# Recognition of an anti-sigma B factor antagonist by an antibody Fv

A protein surface rich in charged and amide side chains poses a problem of exchange: its polar groups are already well served by water, and a binder must compensate for the water it displaces. The site considered here, on the anti-sigma B factor antagonist from Mucilaginibacter, mixes such groups with exposed backbone and scattered aromatic and aliphatic residues. All structures and binding effects described here are computed rather than measured.

Target sequence: MINIYKEDDANLLLNLDIQDANMGHADEFKAELTRLFDTHQRKKLILNFAHVQYIDSSFLGALVSVLKYVISFKSDIVLVGLRKDIHNLFALIRLDKVFKIYENFNEALA

Starting Fv: VH: QVQLQESGPGLVKPSQTLSLTCSFSGFSSSSYSDGAGWIRQPSGKGLEWLAHISWYDRKHYNPSLKSRLTISKDTSKNQVSLKITSVTAADTAVYFCAHVDNNVRVLDYWGQGTLVTVSS VL: DIQMTQSTSSLSASVGDRVTITCRASQSIKIVLNWYQQKPGKAVKLLIYYNNNLQSGVPSRFSGSGSGTDYTLTISSLQQEDFATYFCQQSLSEVMTFGQGTKLEIK

Computed backbone of the complex, before any changes:
């Protein structure tokens, strides 16, 4: 469900290839993202949500759990491509204070 | 099949406002990755980016022209417009609109272009 | 602004030749470089984005390479339909800039 788009010396650029980011995907997402982090020199993860149309609290919990893991290695998860309604949800529940959010890969790399 | 069509006045007098419209077809009206941009090319010269607008309606302008440019989007009509105020002969060019893929910020589909002549 | 320089304004080649077109940025653009093809009377066509990603429908004889400030478009075996003007463009910055173009002409 997570595809590598590009990798450079500092960043791993990832596409999230699901439309419904829900409880049914949360455990697999957590495991797969953690594995990609651990097997790619623990580089900063830039995760593209452009295909995600829906997200629930279970998936958000999984995402935050991986963030806590990644931060323990002095790394980060950066989010790009959030739909307007999903970005508004992040702002409502203050996850925009927790994650760095950019419009696209270009802004995250700039 | 994605298609873009520019519409413009052809001829504009100096000091007037140039208005351009781009109509999109072959896109979903609910596309989350759709942005639009404007590029121009004076005769025998290179390409100059003017402006683009994201699907969040964030607007970006060429800083050398910023005070004269206004980009706007009408999602209900699948249209993007550009206005250039106080035109001079230096604004004579072919004007292109282009689709901007928001994920990678690239001009992946272009219109055929429309010539605008500023004649004194 | 990030300036893009194509040092060669015009290049002559024959069908079947391997052709390279170069592009230099005034500062690192972190592989966020795109290549476009322009023919008279036709819409500008995206060829390559993010340095080396081939746009759908573009023949595999086109390829891109480079890093930092220096980038190259390569046509491995030139075809009749490849005679055109080629522009590089950076989109790392929100202020997008193009090179001045390289016109590829038939020898």

Binder residues carry the label HC (heavy chain) or LC (light chain), and unlabelled residues belong to the target. Numbering runs sequentially along each chain shown, without an antibody numbering scheme. Each design is made from, and compared with, the best sequence so far, called the parent sequence.

In the starting model, HC loop CDR-H1 lies against Ala50 and Arg83, CDR-H2 meets Leu82 to Lys84 and Glu103, and CDR-H3 follows Glu103 to Glu107. The LC loops reach Tyr5, Lys6, Asn106, Leu109 and Ala110.

1. Calculations indicate that changing HC asparagine 102 to tyrosine strongly disfavors complex formation. In CDR-H3, the asparagine rests against Glu103 while its backbone hydrogen-bonds to Asn104. The variant cannot be placed reliably on the target, so contacts do not explain the loss.

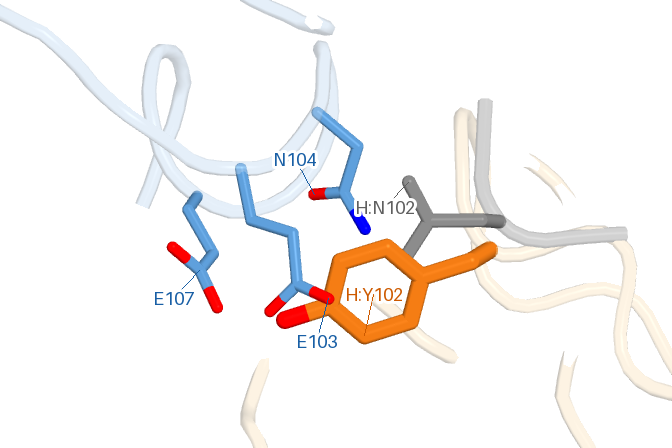
HC asparagine 102 to tyrosine, overlaid on the parent pose near Glu103, Asn104 and Glu107, with the old side chain gray, the new one orange and target residues blue. Throughout, dashed lines are the polar contacts of just the one model drawn; the text follows the consensus of the predictions, so the two can differ.

2. Against the parent sequence, HC tyrosine 32 to serine is predicted to give a better binder. The CDR-H1 ring lies on Ala50 and Arg83, whereas serine only grazes Arg83. HC Asn102 loses its packing with Glu103, but HC Trp55 gains contact with Tyr102, a hydrogen bond to the Leu82 backbone and another from its own backbone to Glu103. The smaller residue may let CDR-H2 settle more closely. This design becomes the parent sequence.

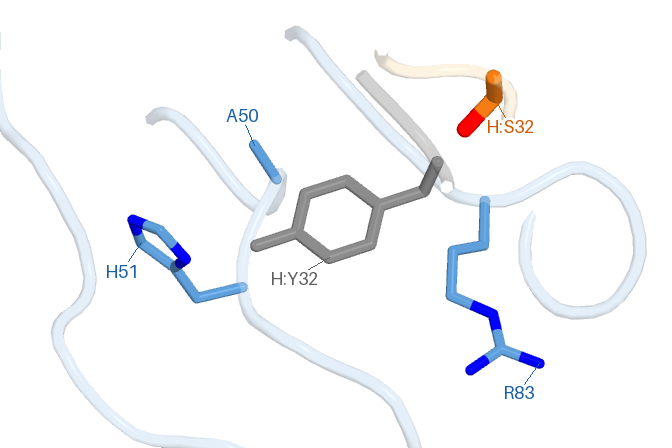
HC tyrosine 32 to serine, beside Ala50, His51 and Arg83.

3. For LC serine 91 to arginine, the computed binding verdict is strongly unfavorable. This CDR-L3 serine hydrogen-bonds to Asn106 through both backbone and side chain. A long, charged residue plausibly cannot reproduce that close fit, although no dependable model of the variant complex is available to show it.

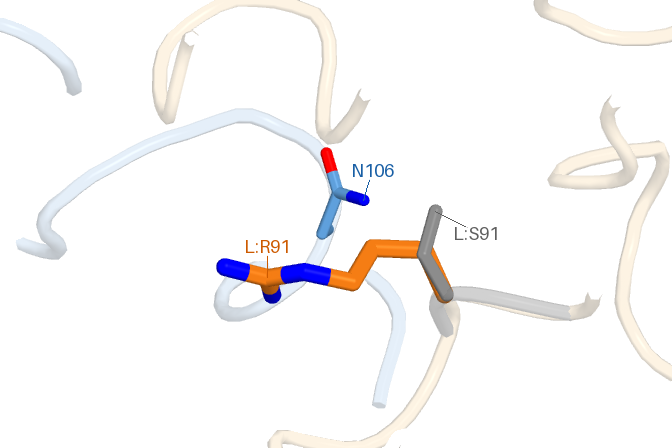
LC serine 91 to arginine, overlaid on the parent pose at Asn106.

4. In the calculations, HC arginine 105 to tryptophan together with LC serine 93 to lysine disfavors association. The CDR-H3 arginine lies against Asn106 and forms a salt bridge with Glu107. Tryptophan spreads over Glu103, Asn104, Asn106 and Glu107 but offers no countercharge. In CDR-L3, the lysine reaches Ala110, where serine has no steady contact. The added packing apparently fails to repay the lost ion pair, though this design does not separate the replacements.

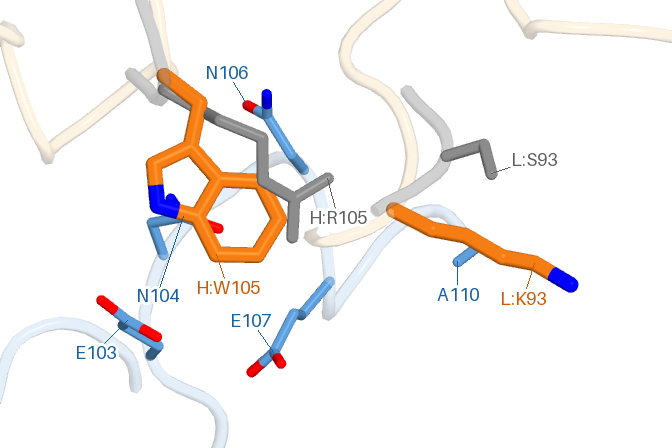
HC arginine 105 to tryptophan and LC serine 93 to lysine, with Glu103, Asn104, Asn106, Glu107 and Ala110.

5. Combining HC asparagine 102 to tyrosine with HC asparagine 103 to leucine is predicted to give a poorer binder. Locally, CDR-H3 gains: the tyrosine packs against and hydrogen-bonds to Glu103, and the leucine turns glancing contacts into packing on Asn48 and Phe105, with a main-chain hydrogen bond to the latter. However, HC Ser54 loses its bond to Glu103, and HC Trp55 loses its Leu82 bond and Tyr102 contact. Gains in one loop seem to come at its neighbor's expense.

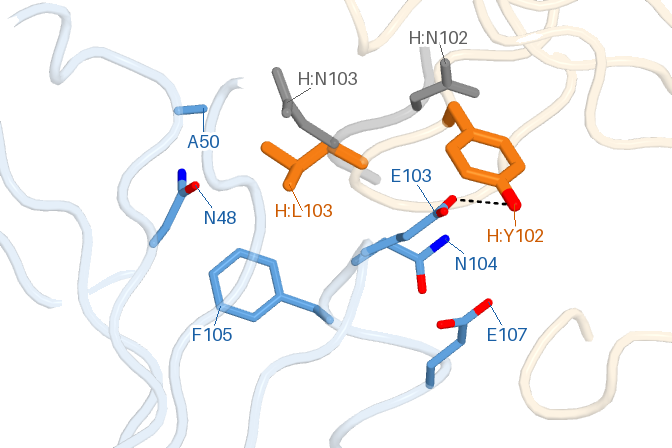
HC asparagine 102 to tyrosine and HC asparagine 103 to leucine, near Asn48, Glu103, Asn104 and Phe105.

6. For HC arginine 105 to tryptophan alone, the modelled verdict is unfavorable. The indole covers Glu103, Asn104 and Asn106 and hydrogen-bonds to Glu103, but the salt bridge to Glu107 disappears. Even relief of a like-charge approach between LC Glu94 and Glu107 does not compensate, suggesting that charge pairing matters more here than coverage.

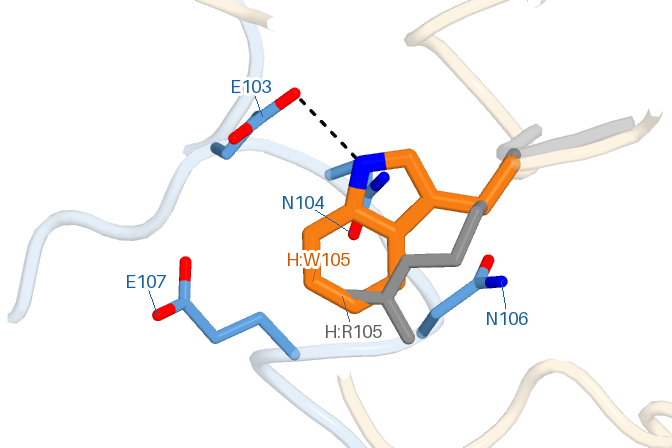
HC arginine 105 to tryptophan, among Glu103, Asn104, Asn106 and Glu107.

7. Calculations indicate that HC arginine 105 to asparagine greatly disfavors complex formation. The short, neutral amide keeps contact with Asn106 but gives up the Glu107 salt bridge. Elsewhere, LC Tyr50 loses a backbone hydrogen bond to Lys6, while HC Trp55 picks up Gly81. Asparagine may fare worse than tryptophan because it supplies neither charge nor broad packing.

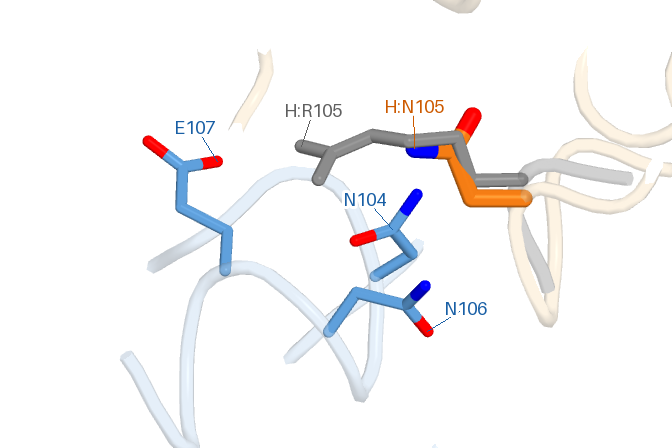
HC arginine 105 to asparagine, with Asn104, Asn106 and Glu107.

8. Relative to the parent sequence, HC tyrosine 56 to arginine is expected to weaken binding. The CDR-H2 tyrosine lies across Arg83, Lys84 and His87, hydrogen-bonding to His87 and the Leu82 backbone. Arginine retains only the Lys84 and His87 interactions, and HC Trp55 again loses its Leu82 bond and Tyr102 contact. A flexible cation probably suits this basic patch less well than a neutral ring.

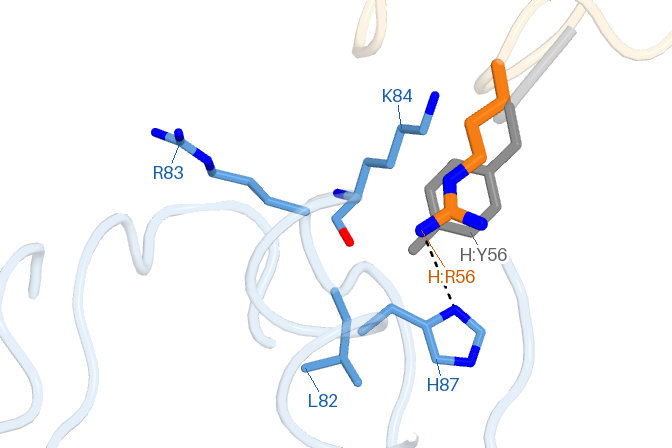
HC tyrosine 56 to arginine, facing Leu82, Arg83, Lys84 and His87.

9. For HC tyrosine 56 to phenylalanine with LC tyrosine 49 to arginine, the predicted verdict is favorable. Phenylalanine surrenders the hydroxyl's hydrogen bonds but stays on Arg83, Lys84 and His87, and HC Trp55 now reaches His87 too. Those bonds may barely repay the cost of dehydrating the hydroxyl. LC position 49, in the framework, only brushes Tyr5 before and after, yet neither replacement can be credited separately. Both pass into the parent sequence.

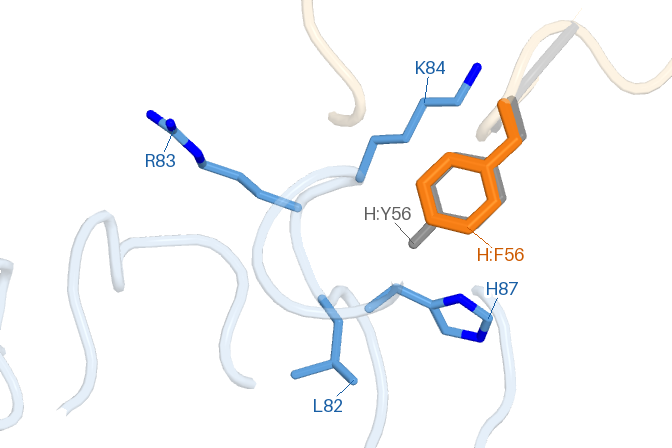
HC tyrosine 56 to phenylalanine, facing Leu82, Arg83, Lys84 and His87.

10. Reverting HC serine 32 to tyrosine is calculated to disfavor the complex. The ring restores packing on Arg83, which serine scarcely reaches, but HC Trp55 loses its Leu82 hydrogen bond and its contacts with His87 and Tyr102. This mirrors design 2 and supports the inference that bulk here interferes with seating the tryptophan.

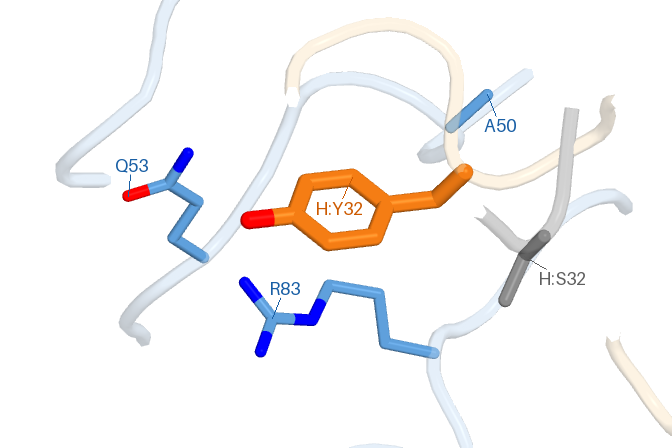
HC serine 32 to tyrosine near Ala50, Gln53 and Arg83, with the parent binder overlaid on the new pose.

11. HC tryptophan 55 to tyrosine with HC arginine 105 to glutamine is predicted to give a much poorer binder. The tryptophan engages Leu82, His87, Tyr102 and Glu103, whereas tyrosine merely skims Arg83. Glutamine touches Asn104 and Asn106 but cannot form the Glu107 salt bridge. New hydrogen bonds from HC Ser32 to Ala50 and Gly81, and a lost bond from LC Tyr50 to the Asn106 backbone, suggest a shifted interface. Either replacement could contribute to the decline.

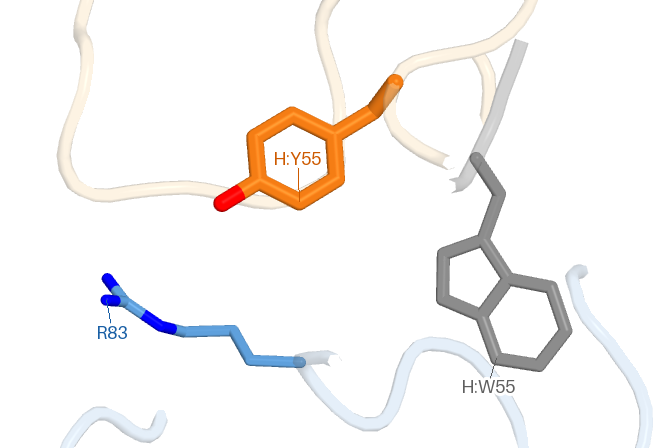
HC tryptophan 55 to tyrosine near Arg83, with the parent binder overlaid on the new pose.

12. For HC serine 32 to tyrosine with HC valine 104 to isoleucine, the computed verdict is unfavorable. In CDR-H3, isoleucine reproduces valine's packing on Tyr5 and backbone bond to Asn106. The tyrosine returns to Arg83, and HC Trp55 parts from His87. The outcome resembles that of the tyrosine alone, with no evident rescue by isoleucine.

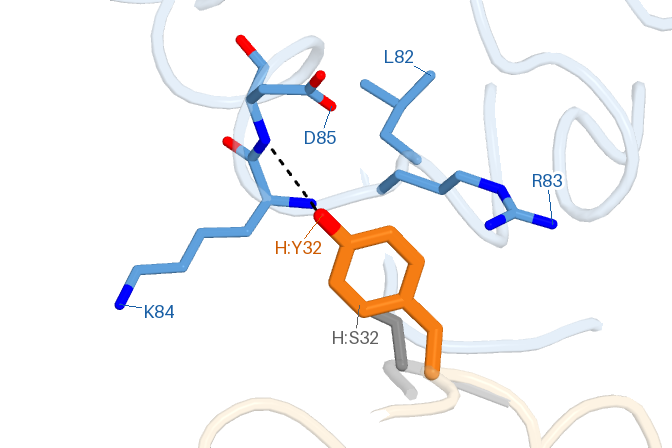
HC serine 32 to tyrosine, with Leu82, Arg83, Lys84 and Asp85.

13. Calculations indicate that HC valine 104 to isoleucine with HC arginine 105 to tryptophan strongly disfavors association. Isoleucine again preserves valine's contacts, while tryptophan trades the Glu107 salt bridge for wider packing and a bond to Glu103. LC Tyr50 loses its packing on Asn106 and its bond to that residue's backbone, although HC His60 and HC Asn103 gain hydrogen bonds. Enlarging adjacent residues may disturb the nearby LC, but the contacts do not clearly explain the size of the loss.

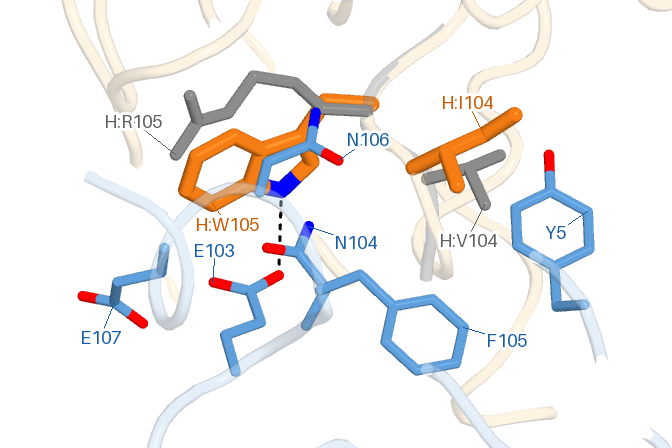
HC valine 104 to isoleucine and HC arginine 105 to tryptophan, with Tyr5 and Glu103 through Glu107.

14. Against the parent sequence, HC phenylalanine 56 to tyrosine with HC arginine 105 to tryptophan is predicted to bind less well. The restored hydroxyl bonds to His87 and the backbone of Leu82 and Arg83, and the indole bonds to Glu103. Once more the salt bridge from HC position 105 to Glu107 is missing, and additional hydrogen bonds appear to be no substitute.

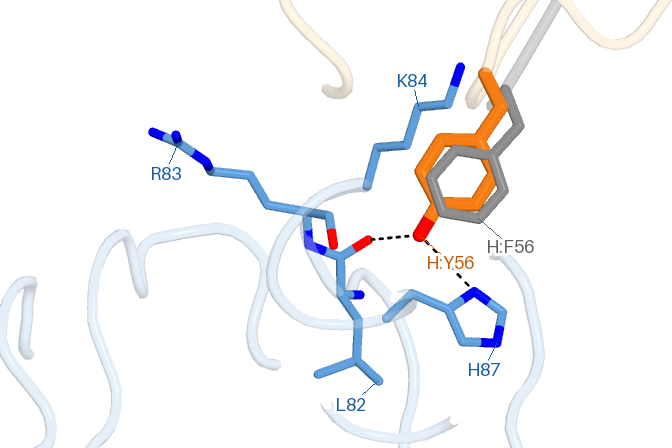
HC phenylalanine 56 to tyrosine, beside Leu82, Arg83, Lys84 and His87.

15. For HC tryptophan 55 to tyrosine with HC arginine 58 to lysine, the modelled verdict is unfavorable. Both CDR-H2 replacements conserve chemical class, yet tyrosine makes only marginal contacts in place of the indole's network, and lysine hardly reaches Glu103 and Glu107, which arginine engages in salt bridges. HC Phe56 also slips from Arg83 and His87 toward Leu82. Shape and reach probably matter, though the individual costs are unresolved.

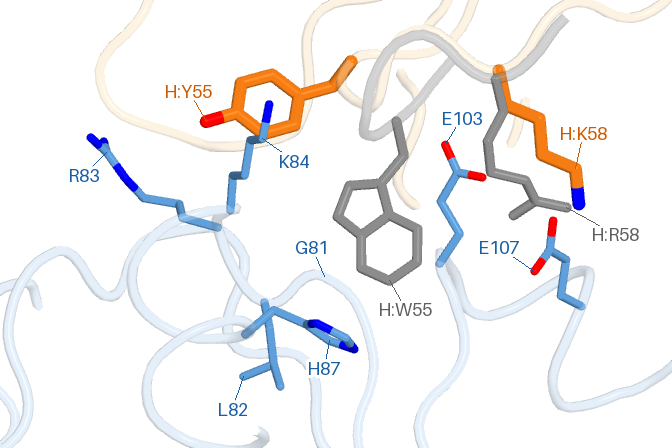
HC tryptophan 55 to tyrosine and HC arginine 58 to lysine, near Gly81 through Lys84, His87, Glu103 and Glu107.

The best sequence overall is design 9, carrying HC tyrosine 32 to serine, HC tyrosine 56 to phenylalanine and LC tyrosine 49 to arginine. It is predicted to bind far better than the starting Fv, and its interface is modelled with moderate confidence.

Final Fv: VH: QVQLQESGPGLVKPSQTLSLTCSFSGFSSSSSSDGAGWIRQPSGKGLEWLAHISWFDRKHYNPSLKSRLTISKDTSKNQVSLKITSVTAADTAVYFCAHVDNNVRVLDYWGQGTLVTVSS VL: DIQMTQSTSSLSASVGDRVTITCRASQSIKIVLNWYQQKPGKAVKLLIRYNNNLQSGVPSRFSGSGSGTDYTLTISSLQQEDFATYFCQQSLSEVMTFGQGTKLEIK

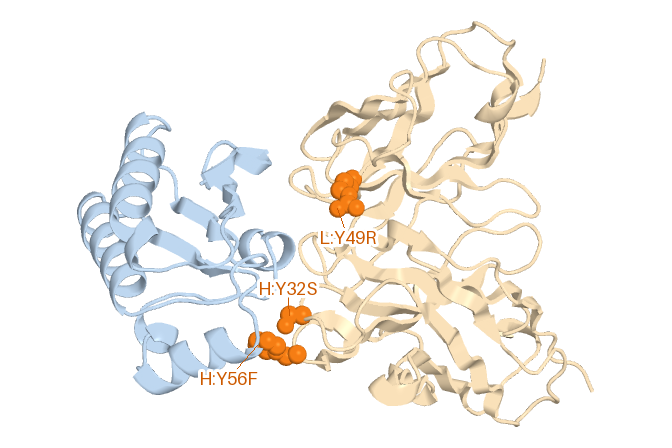
The final complex, with the target pale blue, the binder pale orange and side chains that differ from the start as orange spheres.

Against this target, the predictions favor tryptophan at HC 55, seated against Leu82, His87, Tyr102 and Glu103, with a small residue at HC 32 that appears to permit this fit. They favor a neutral ring at HC 56 across Arg83, Lys84 and His87, although phenylalanine's advantage is seen only alongside LC Arg49. The acidic Glu103 and Glu107 are best met by arginine at HC 105 and, less certainly, at HC 58. Asn106 is held by the HC Val104 backbone, LC Tyr50 and a compact serine at LC 91. The predictions argue against neutral replacements at HC 105, arginine at HC 56 or LC 91, and tyrosine at HC 32 or HC 102, as well as local gains in contact that unseat HC Trp55 or sacrifice a salt bridge.